# Designing a minibinder for an aromatic, charge-studded β-sheet face

The site poses a mixed chemical problem. The target, a carboxypeptidase regulatory-like domain-containing protein from Chitinophagales, offers a strand surface rich in aromatic rings (Tyr60, Phe94, Tyr96), with Phe68 and Tyr69 on a neighbouring loop. Charged residues are scattered among them: Arg58, Asp72, Arg74 and Lys110 on strands, Asp67 in the loop. A binder has to cover greasy rings while also coping with charges of both signs. Every binding outcome reported below is a computed prediction, not an experimental measurement, and the structures are computed too.

Target sequence: MKRNLIPFALIVFLFSSMSACENGPGEGGTSTIKGKIFIQNYNGSGNLVSEYYAPEERVYIIYGDADFYGNDTRTSYDGTYEFQYLRKGSYTVFAYSDCDTCASGTEAIKAMTEITDNHSTVELPDIILKR

The starting binder is a 76-residue helical minibinder: SVQALLNADIGERKEIVQEFLAEGPTAEQLAQLPTADLEHLEHILLGYMFIYPDDEAAIEQVRLIKAELKRRREAQ

Computed backbone of the complex, before any changes:
């Protein structure tokens, strides 16, 4: 009966495989996604009456291909939002704009990006919302 | 339930939203909530609707909440 060689090789292989599965988009990294929310307000006649970078606007993030959003935040005084401590991978950021022709009265405006480096900051273009 | 959704951690929200939508609160029931709770419910439902944009129950709840919030603003 040959008793001693198979267990050690199997254990090492399984341990190595488990370590490889810990990468992917999400929290637990060192990178940041940031951007700004710009609001355009229209009156009932459809004319632009004001526009500004807006504080206290909700912004959502989806980690990769997840089937629900992973986090949300509010913009600061100058309209900036940040999602910090992110791992490398793909991300979708979105916020809601008014939409009179949409069933809910609103539509999502999204920006997609990829973090390719640790300790990096990815700045997205302004998200422009109609109000 | 409304309170279950308002108190849910992010990891629980998907399933609790689906239960909330199955209950289907009426406009009268929503009108009993504080403005801050309506705004919080709307926020969570909008996050859900990005993933499930054709969920008719979610669309209806967002419409009802927006209508109530609008009614409150116009009453001021």

Its helix 4 runs along the strands, with His43 near Arg58 and Tyr60, Leu46 on Tyr96, and Phe50 among Ile62, Thr92, Phe94, Ala108 and Lys110. Helix 2 covers the Asp67–Tyr69 loop through Ile10, Arg13 and Lys14. Helix 5 adds Ile59 against Ala103 and Ser104, and Lys66 against Thr106.

## H43D

The first candidate changed His43, on helix 4, to Asp, and the modelled interaction got stronger. His43 had touched Arg58, Tyr60 and Asp72, with side-chain hydrogen bonds to the last two. Asp43 gave those up for a salt bridge with the target's Arg58, while the backbone hydrogen bond to Tyr60 stayed. The likely reason is charge: an acid suits a basic neighbour. H43D was carried forward.

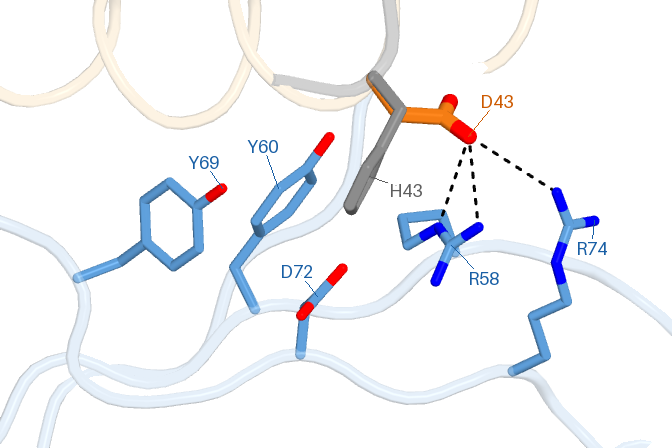
H43D in close-up, with the old side chain in gray, the new one in orange and target residues Arg58, Tyr60, Tyr69, Asp72 and Arg74 in blue. In every panel, a dashed line is a polar contact in that particular model; the text goes by what most predictions agree on, which may be fewer bonds.

## R13M

On helix 2, Arg13 became Met, and predicted affinity was essentially unchanged. Arg13 had lain against Phe68, hydrogen-bonded to Tyr69 and formed a salt bridge with Asp72. Met13 kept only the Phe68 contact, though the binder's Ile10 now reached Phe68 too. Perhaps the added greasy contact offset the lost polar ones. The working design stayed as it was, with Arg13.

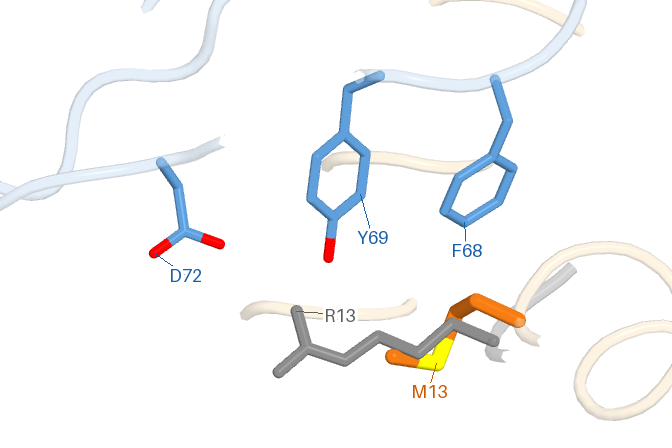
R13M in close-up, with target residues Phe68, Tyr69 and Asp72.

## F50I/Y52N

This candidate paired Phe50 to Ile, on helix 4, with Tyr52 to Asn, in the loop that follows. Together they are expected to hurt binding badly. Ile50 kept its backbone hydrogen bond to Tyr96 and most of its neighbours but lost Thr92. Asn52 lost the side-chain hydrogen bond that Tyr52 had made to the backbone of Asp67, and the binder's Arg63 left Ala103. A smaller, non-aromatic side chain probably fills the space beside Phe94 less well, but the pair cannot be separated here. Neither mutation was kept.

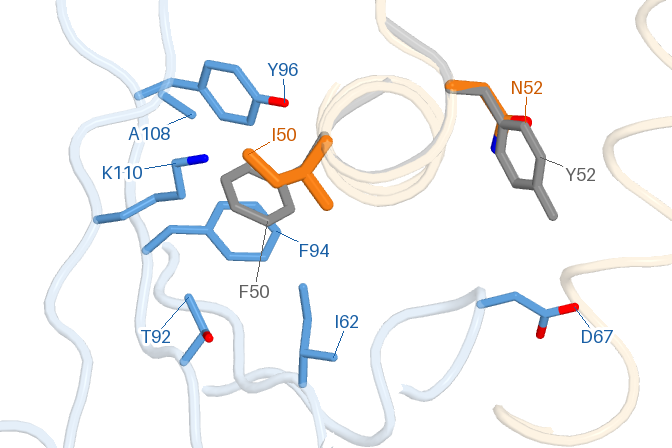
F50I and Y52N in close-up, with target residues Ile62, Asp67, Thr92, Phe94, Tyr96, Ala108 and Lys110.

## L46Q

Leu46, in the middle of helix 4, was replaced by Gln, for a large predicted loss. The listed contacts hardly account for it: Gln46 still touched Tyr96 and kept the backbone hydrogen bond to it. Around it, Met49 gained Ser104 while Arg63 lost Ala103 and Ser104. One plausible cost is putting a polar side chain where a greasy one had met an aromatic ring. The working design kept Leu46.

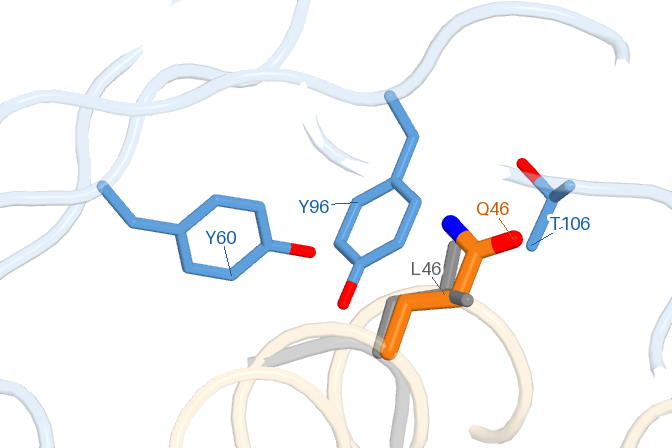
L46Q in close-up, with target residues Tyr60, Tyr96 and Thr106.

## I51F

Ile51, on the side of helix 4 that faces the Asp67–Phe68 loop, became Phe, and the prediction barely moved. Phe51 held on to Ile62, Asp67 and Phe68 and added Tyr69. Elsewhere, Lys14 lost its packing against Asp67, Phe50 lost Thr92, and Tyr52 lost its hydrogen bond to the Asp67 backbone. The larger ring's gain may simply have been paid for by its neighbours. Ile51 remained.

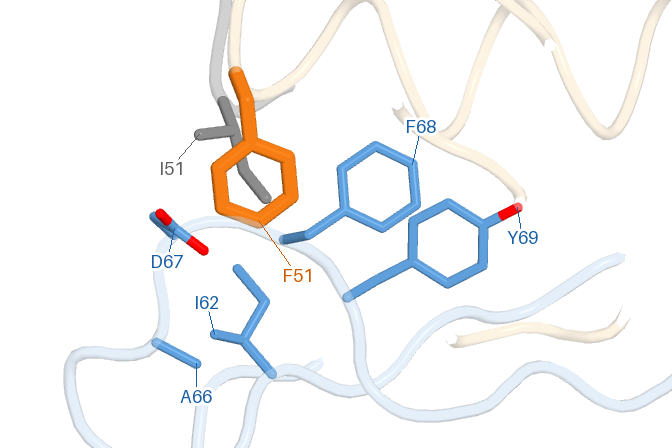
I51F in close-up, with target residues Ile62, Ala66, Asp67, Phe68 and Tyr69.

## D43Y/L46A

Two helix 4 residues changed together, Asp43 to Tyr and Leu46 to Ala, and affinity is expected to fall sharply. Tyr43 touched Arg58 and Tyr60 but had no salt bridge to offer Arg58. Ala46 kept both its contact with Tyr96 and its backbone hydrogen bond, though with a much smaller side chain. Met49 gained Ser104, and Lys66 gained a salt bridge with Asp98. Lost charge and lost greasy bulk are both reasonable suspects, and this candidate cannot divide the blame. The working design was unchanged.

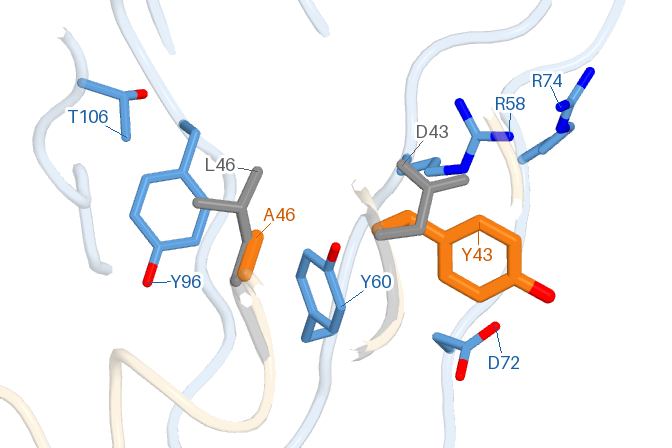
D43Y and L46A in close-up, with target residues Arg58, Tyr60, Asp72, Arg74, Tyr96 and Thr106.

## K14S/L46F

Here Lys14, on helix 2, became Ser while Leu46 became Phe. The modelled interaction got much weaker. Lys14 had packed on Asp67 and Phe68 and formed a salt bridge with Asp67; Leu46 had covered Tyr96. Neither replacement could be placed reliably against the target, so there are no new contacts to interpret. Ser cannot supply Lys14's positive charge, but how much that mattered is unclear. Both mutations were dropped.

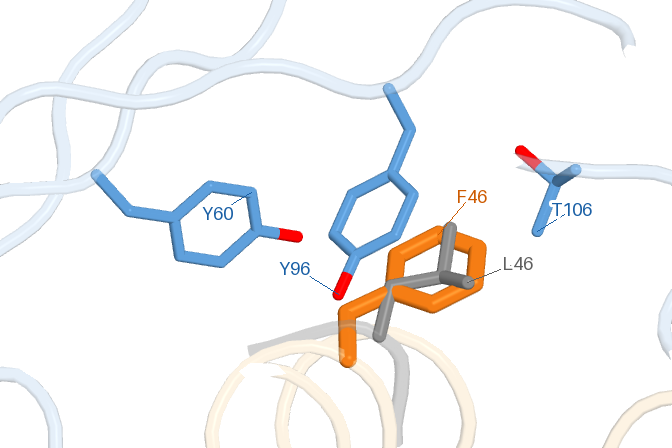
L46F from this double mutant in close-up, with target residues Tyr60, Tyr96 and Thr106.

## R13Q/F20V

Both mutations sit on helix 2: Arg13 to Gln, at the interface, and Phe20 to Val, which had no steady target contact before or after. The pair brought a predicted gain. Gln13 kept Phe68 and the hydrogen bond to Tyr69 but gave up the salt bridge with Asp72. Ile10 picked up Phe68 and Asn71, while Tyr52 lost its hydrogen bond to the Asp67 backbone. A neutral polar side chain seems sufficient beside Tyr69, though F20V may have contributed. Both mutations joined H43D in the working design.

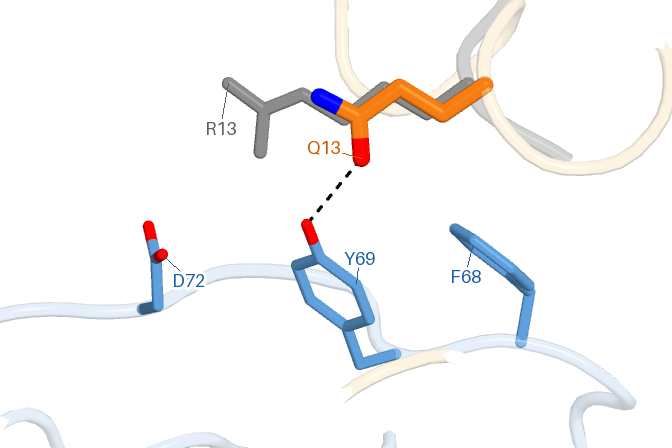
R13Q in close-up, with target residues Phe68, Tyr69 and Asp72.

## I51F with Gln13 and Val20 in place

Ile51 to Phe was modelled again in the updated design, and again made no real difference to expected affinity. Ile51 now touched Ile62 and Asp67; Phe51 touched those plus Phe68 and Tyr69. In exchange, Lys14 lost its packing on Asp67 and Phe50 lost Thr92. As before, extra aromatic contact appears to be offset by losses nearby. Ile51 stayed.

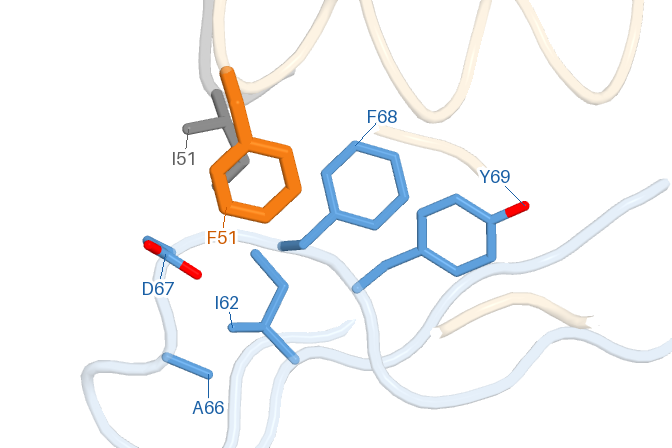
I51F in the updated design, in close-up with target residues Ile62, Ala66, Asp67, Phe68 and Tyr69.

## L46Q/K66R

Leu46 to Gln was combined with Lys66 to Arg, on helix 5, and the pair is expected to reduce affinity greatly. Arg66 looked productive: it kept Thr106 and added a salt bridge with Asp98 and a hydrogen bond to the Gly105 backbone. Gln46 kept Leu46's contacts with Tyr96, and Lys14 lost its packing on Asp67. The new polar contacts evidently did not rescue the pair, and the polar Gln46 beside Tyr96 is a plausible liability. Neither mutation was adopted.

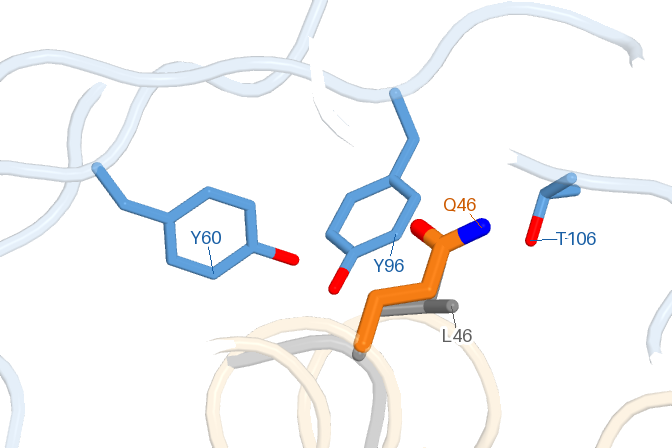
L46Q from this double mutant in close-up, with target residues Tyr60, Tyr96 and Thr106.

## L33Y/M49K

Leu33, in a loop away from the target, became Tyr, and Met49, on helix 4, became Lys. A large predicted loss followed. Tyr33 made no steady contact, just like Leu33. Met49 had only grazed Tyr96 and Ser104, whereas Lys49 rested on Ser104. The contacts therefore do not explain the drop; a charge placed near Tyr96 could be unfavourable, but L33Y may also be at fault. The working design kept Leu33 and Met49.

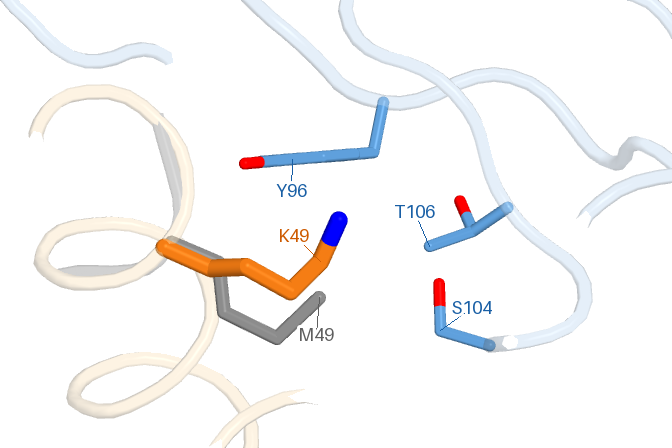
M49K in close-up, with target residues Tyr96, Ser104 and Thr106.

## I59A/V62S

On helix 5, Ile59 became Ala and Val62 became Ser, and together they are expected to weaken binding severely. Ala59 still touched Ala103 and Ser104, and position 62 grazed Ser104 in either form. Met49 gained Ser104, and Lys66 gained a hydrogen bond to that residue's backbone. The contact list looks no poorer, so the likeliest cost is the greasy bulk trimmed from both positions. Neither change was retained.

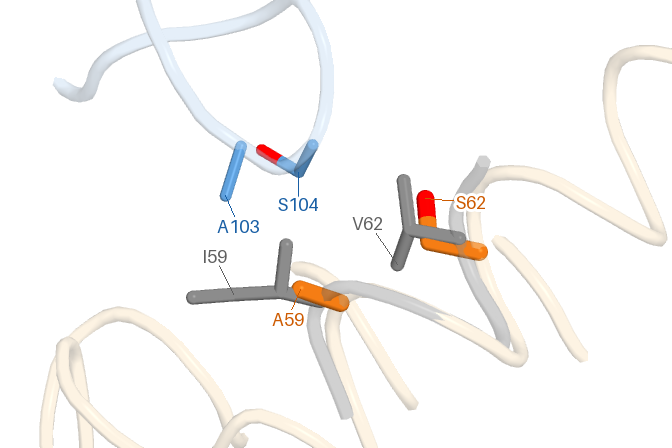
I59A and V62S in close-up, with target residues Ala103 and Ser104.

## G47V/K66A

Gly47, on helix 4, became Val, and Lys66 became Ala. The modelled interaction was far weaker. Gly47 had just brushed Tyr60, Tyr69 and Phe94, and Lys66 had packed on Thr106. Neither new residue settled into a dependable position. Val is bulkier than Gly, so crowding against those rings is a fair guess, but the loss of Lys66 is tangled up with it. The working design did not change.

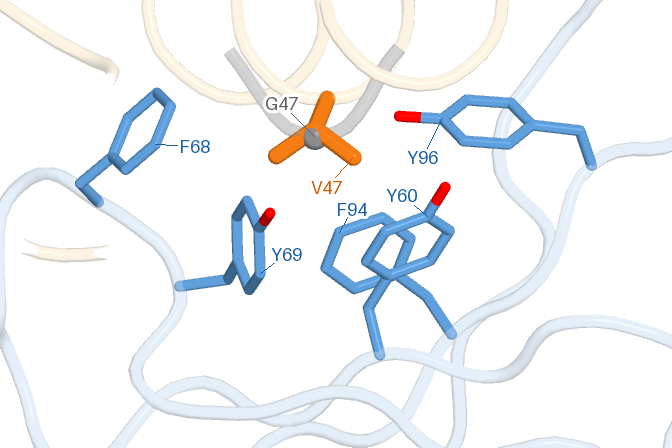
G47V in close-up, with target residues Tyr60, Phe68, Tyr69, Phe94 and Tyr96.

## L46Q alone in the updated design

Leu46 to Gln, now without a partner, again brought a predicted loss, plain rather than large. Gln46 kept the backbone hydrogen bond and the packing on Tyr96, and even added Thr106. More contact did not mean better predicted binding, which fits the idea that a polar side chain is poorly suited to this spot. Leu46 stayed.

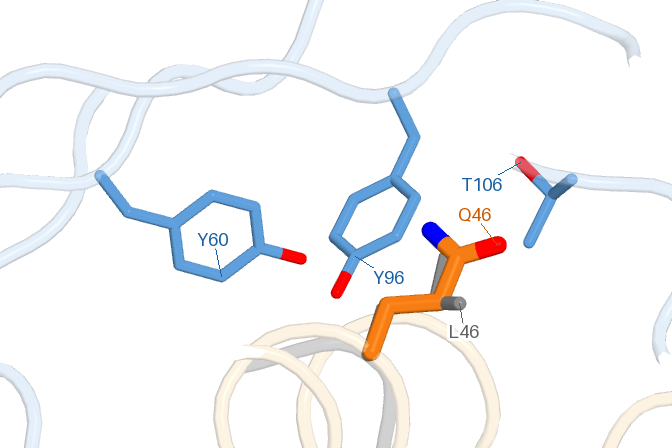
L46Q alone in the updated design, in close-up with target residues Tyr60, Tyr96 and Thr106.

## L46I

Leu46 to Ile keeps the position greasy and the side chain the same size, yet it is expected to hurt binding badly. Ile46 touched Tyr96 and Thr106 but lost the backbone hydrogen bond to Tyr96, as did Phe50. Ile10 also lost Phe68, while Met49 gained Ser104. Ile branches closer to the backbone than Leu, and that difference in shape may have disturbed the fit. Leu46 was kept.

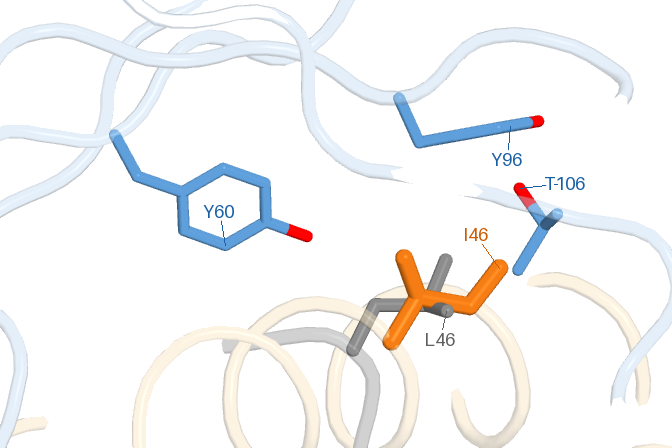
L46I in close-up, with target residues Tyr60, Tyr96 and Thr106.

## E60R

Glu60, on helix 5, became Arg, and expected affinity held steady. Neither side chain made a steady target contact, so even a full charge reversal probably had little to act on. Glu60 remained.

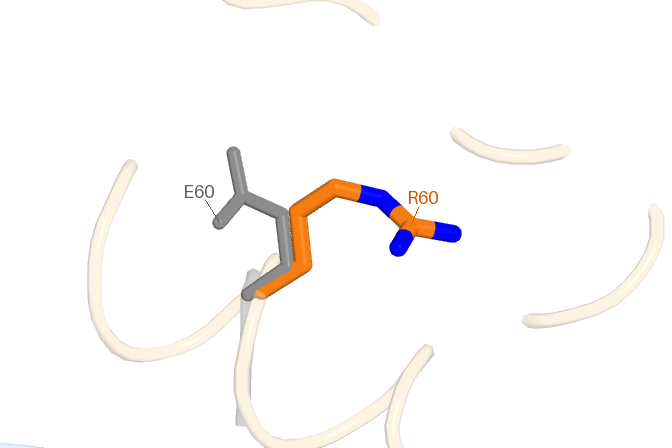
E60R in close-up, with no target residue near enough to be drawn.

## L46F

Leu46 to Phe, this time on its own, is expected to reduce affinity greatly. Phe46 kept the backbone hydrogen bond and touched Tyr60, Tyr96 and Thr106, a wider reach than Leu46 had. Its contacts do not reveal the problem; the larger ring may be too bulky for the space. The working design stood.

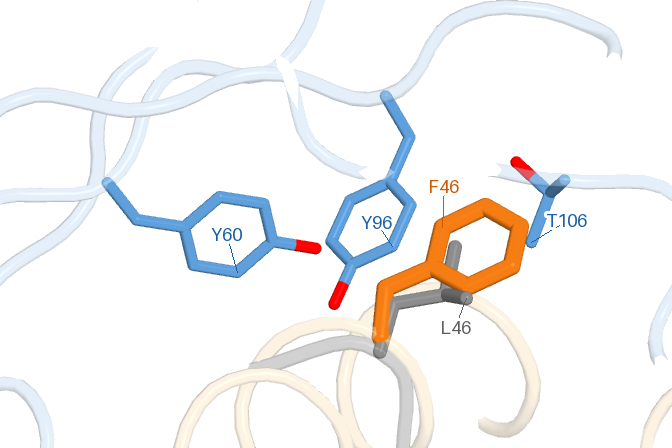
L46F alone in close-up, with target residues Tyr60, Tyr96 and Thr106.

## The final design

The best design overall is the starting binder with H43D/R13Q/F20V, predicted to bind far better than the start: SVQALLNADIGEQKEIVQEVLAEGPTAEQLAQLPTADLEHLEDILLGYMFIYPDDEAAIEQVRLIKAELKRRREAQ

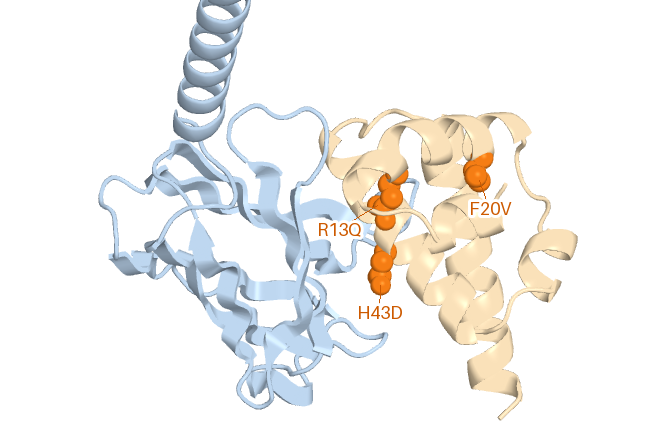
The whole final complex, with the target in pale blue, the binder in pale orange and the side chains that differ from the start as orange spheres.

## What this target wants from a binder

The predictions favor Leu at position 46, against Tyr96. Gln, Ile and Phe were each predicted to bind less well when tried alone, as was Ala alongside D43Y. Greasy character, size and shape all seem to count, and keeping the contacts was not enough.

At position 43, they favor an acid facing Arg58. At position 13, a neutral polar residue such as Gln can keep Phe68 and Tyr69 without a salt bridge to Asp72, although its predicted gain came together with F20V. Met in place of Arg there made no real difference.

Phe50 among Ile62, Phe94 and Ala108, and Ile59 on Ala103 and Ser104, are best left large and greasy, though both were tested only in pairs. The same doubt covers keeping Gly47 small, Met49 uncharged, and Lys14 available to pair with Asp67. Lys66 touches Thr106, but no candidate isolated its worth. Position 51 accepts Ile or Phe about equally well, and position 60, away from the target, tolerates a reversed charge.

Above all, avoid judging a mutation by its number of contacts: several candidates here touched as much of the target as before, or more, and were still predicted to bind less well.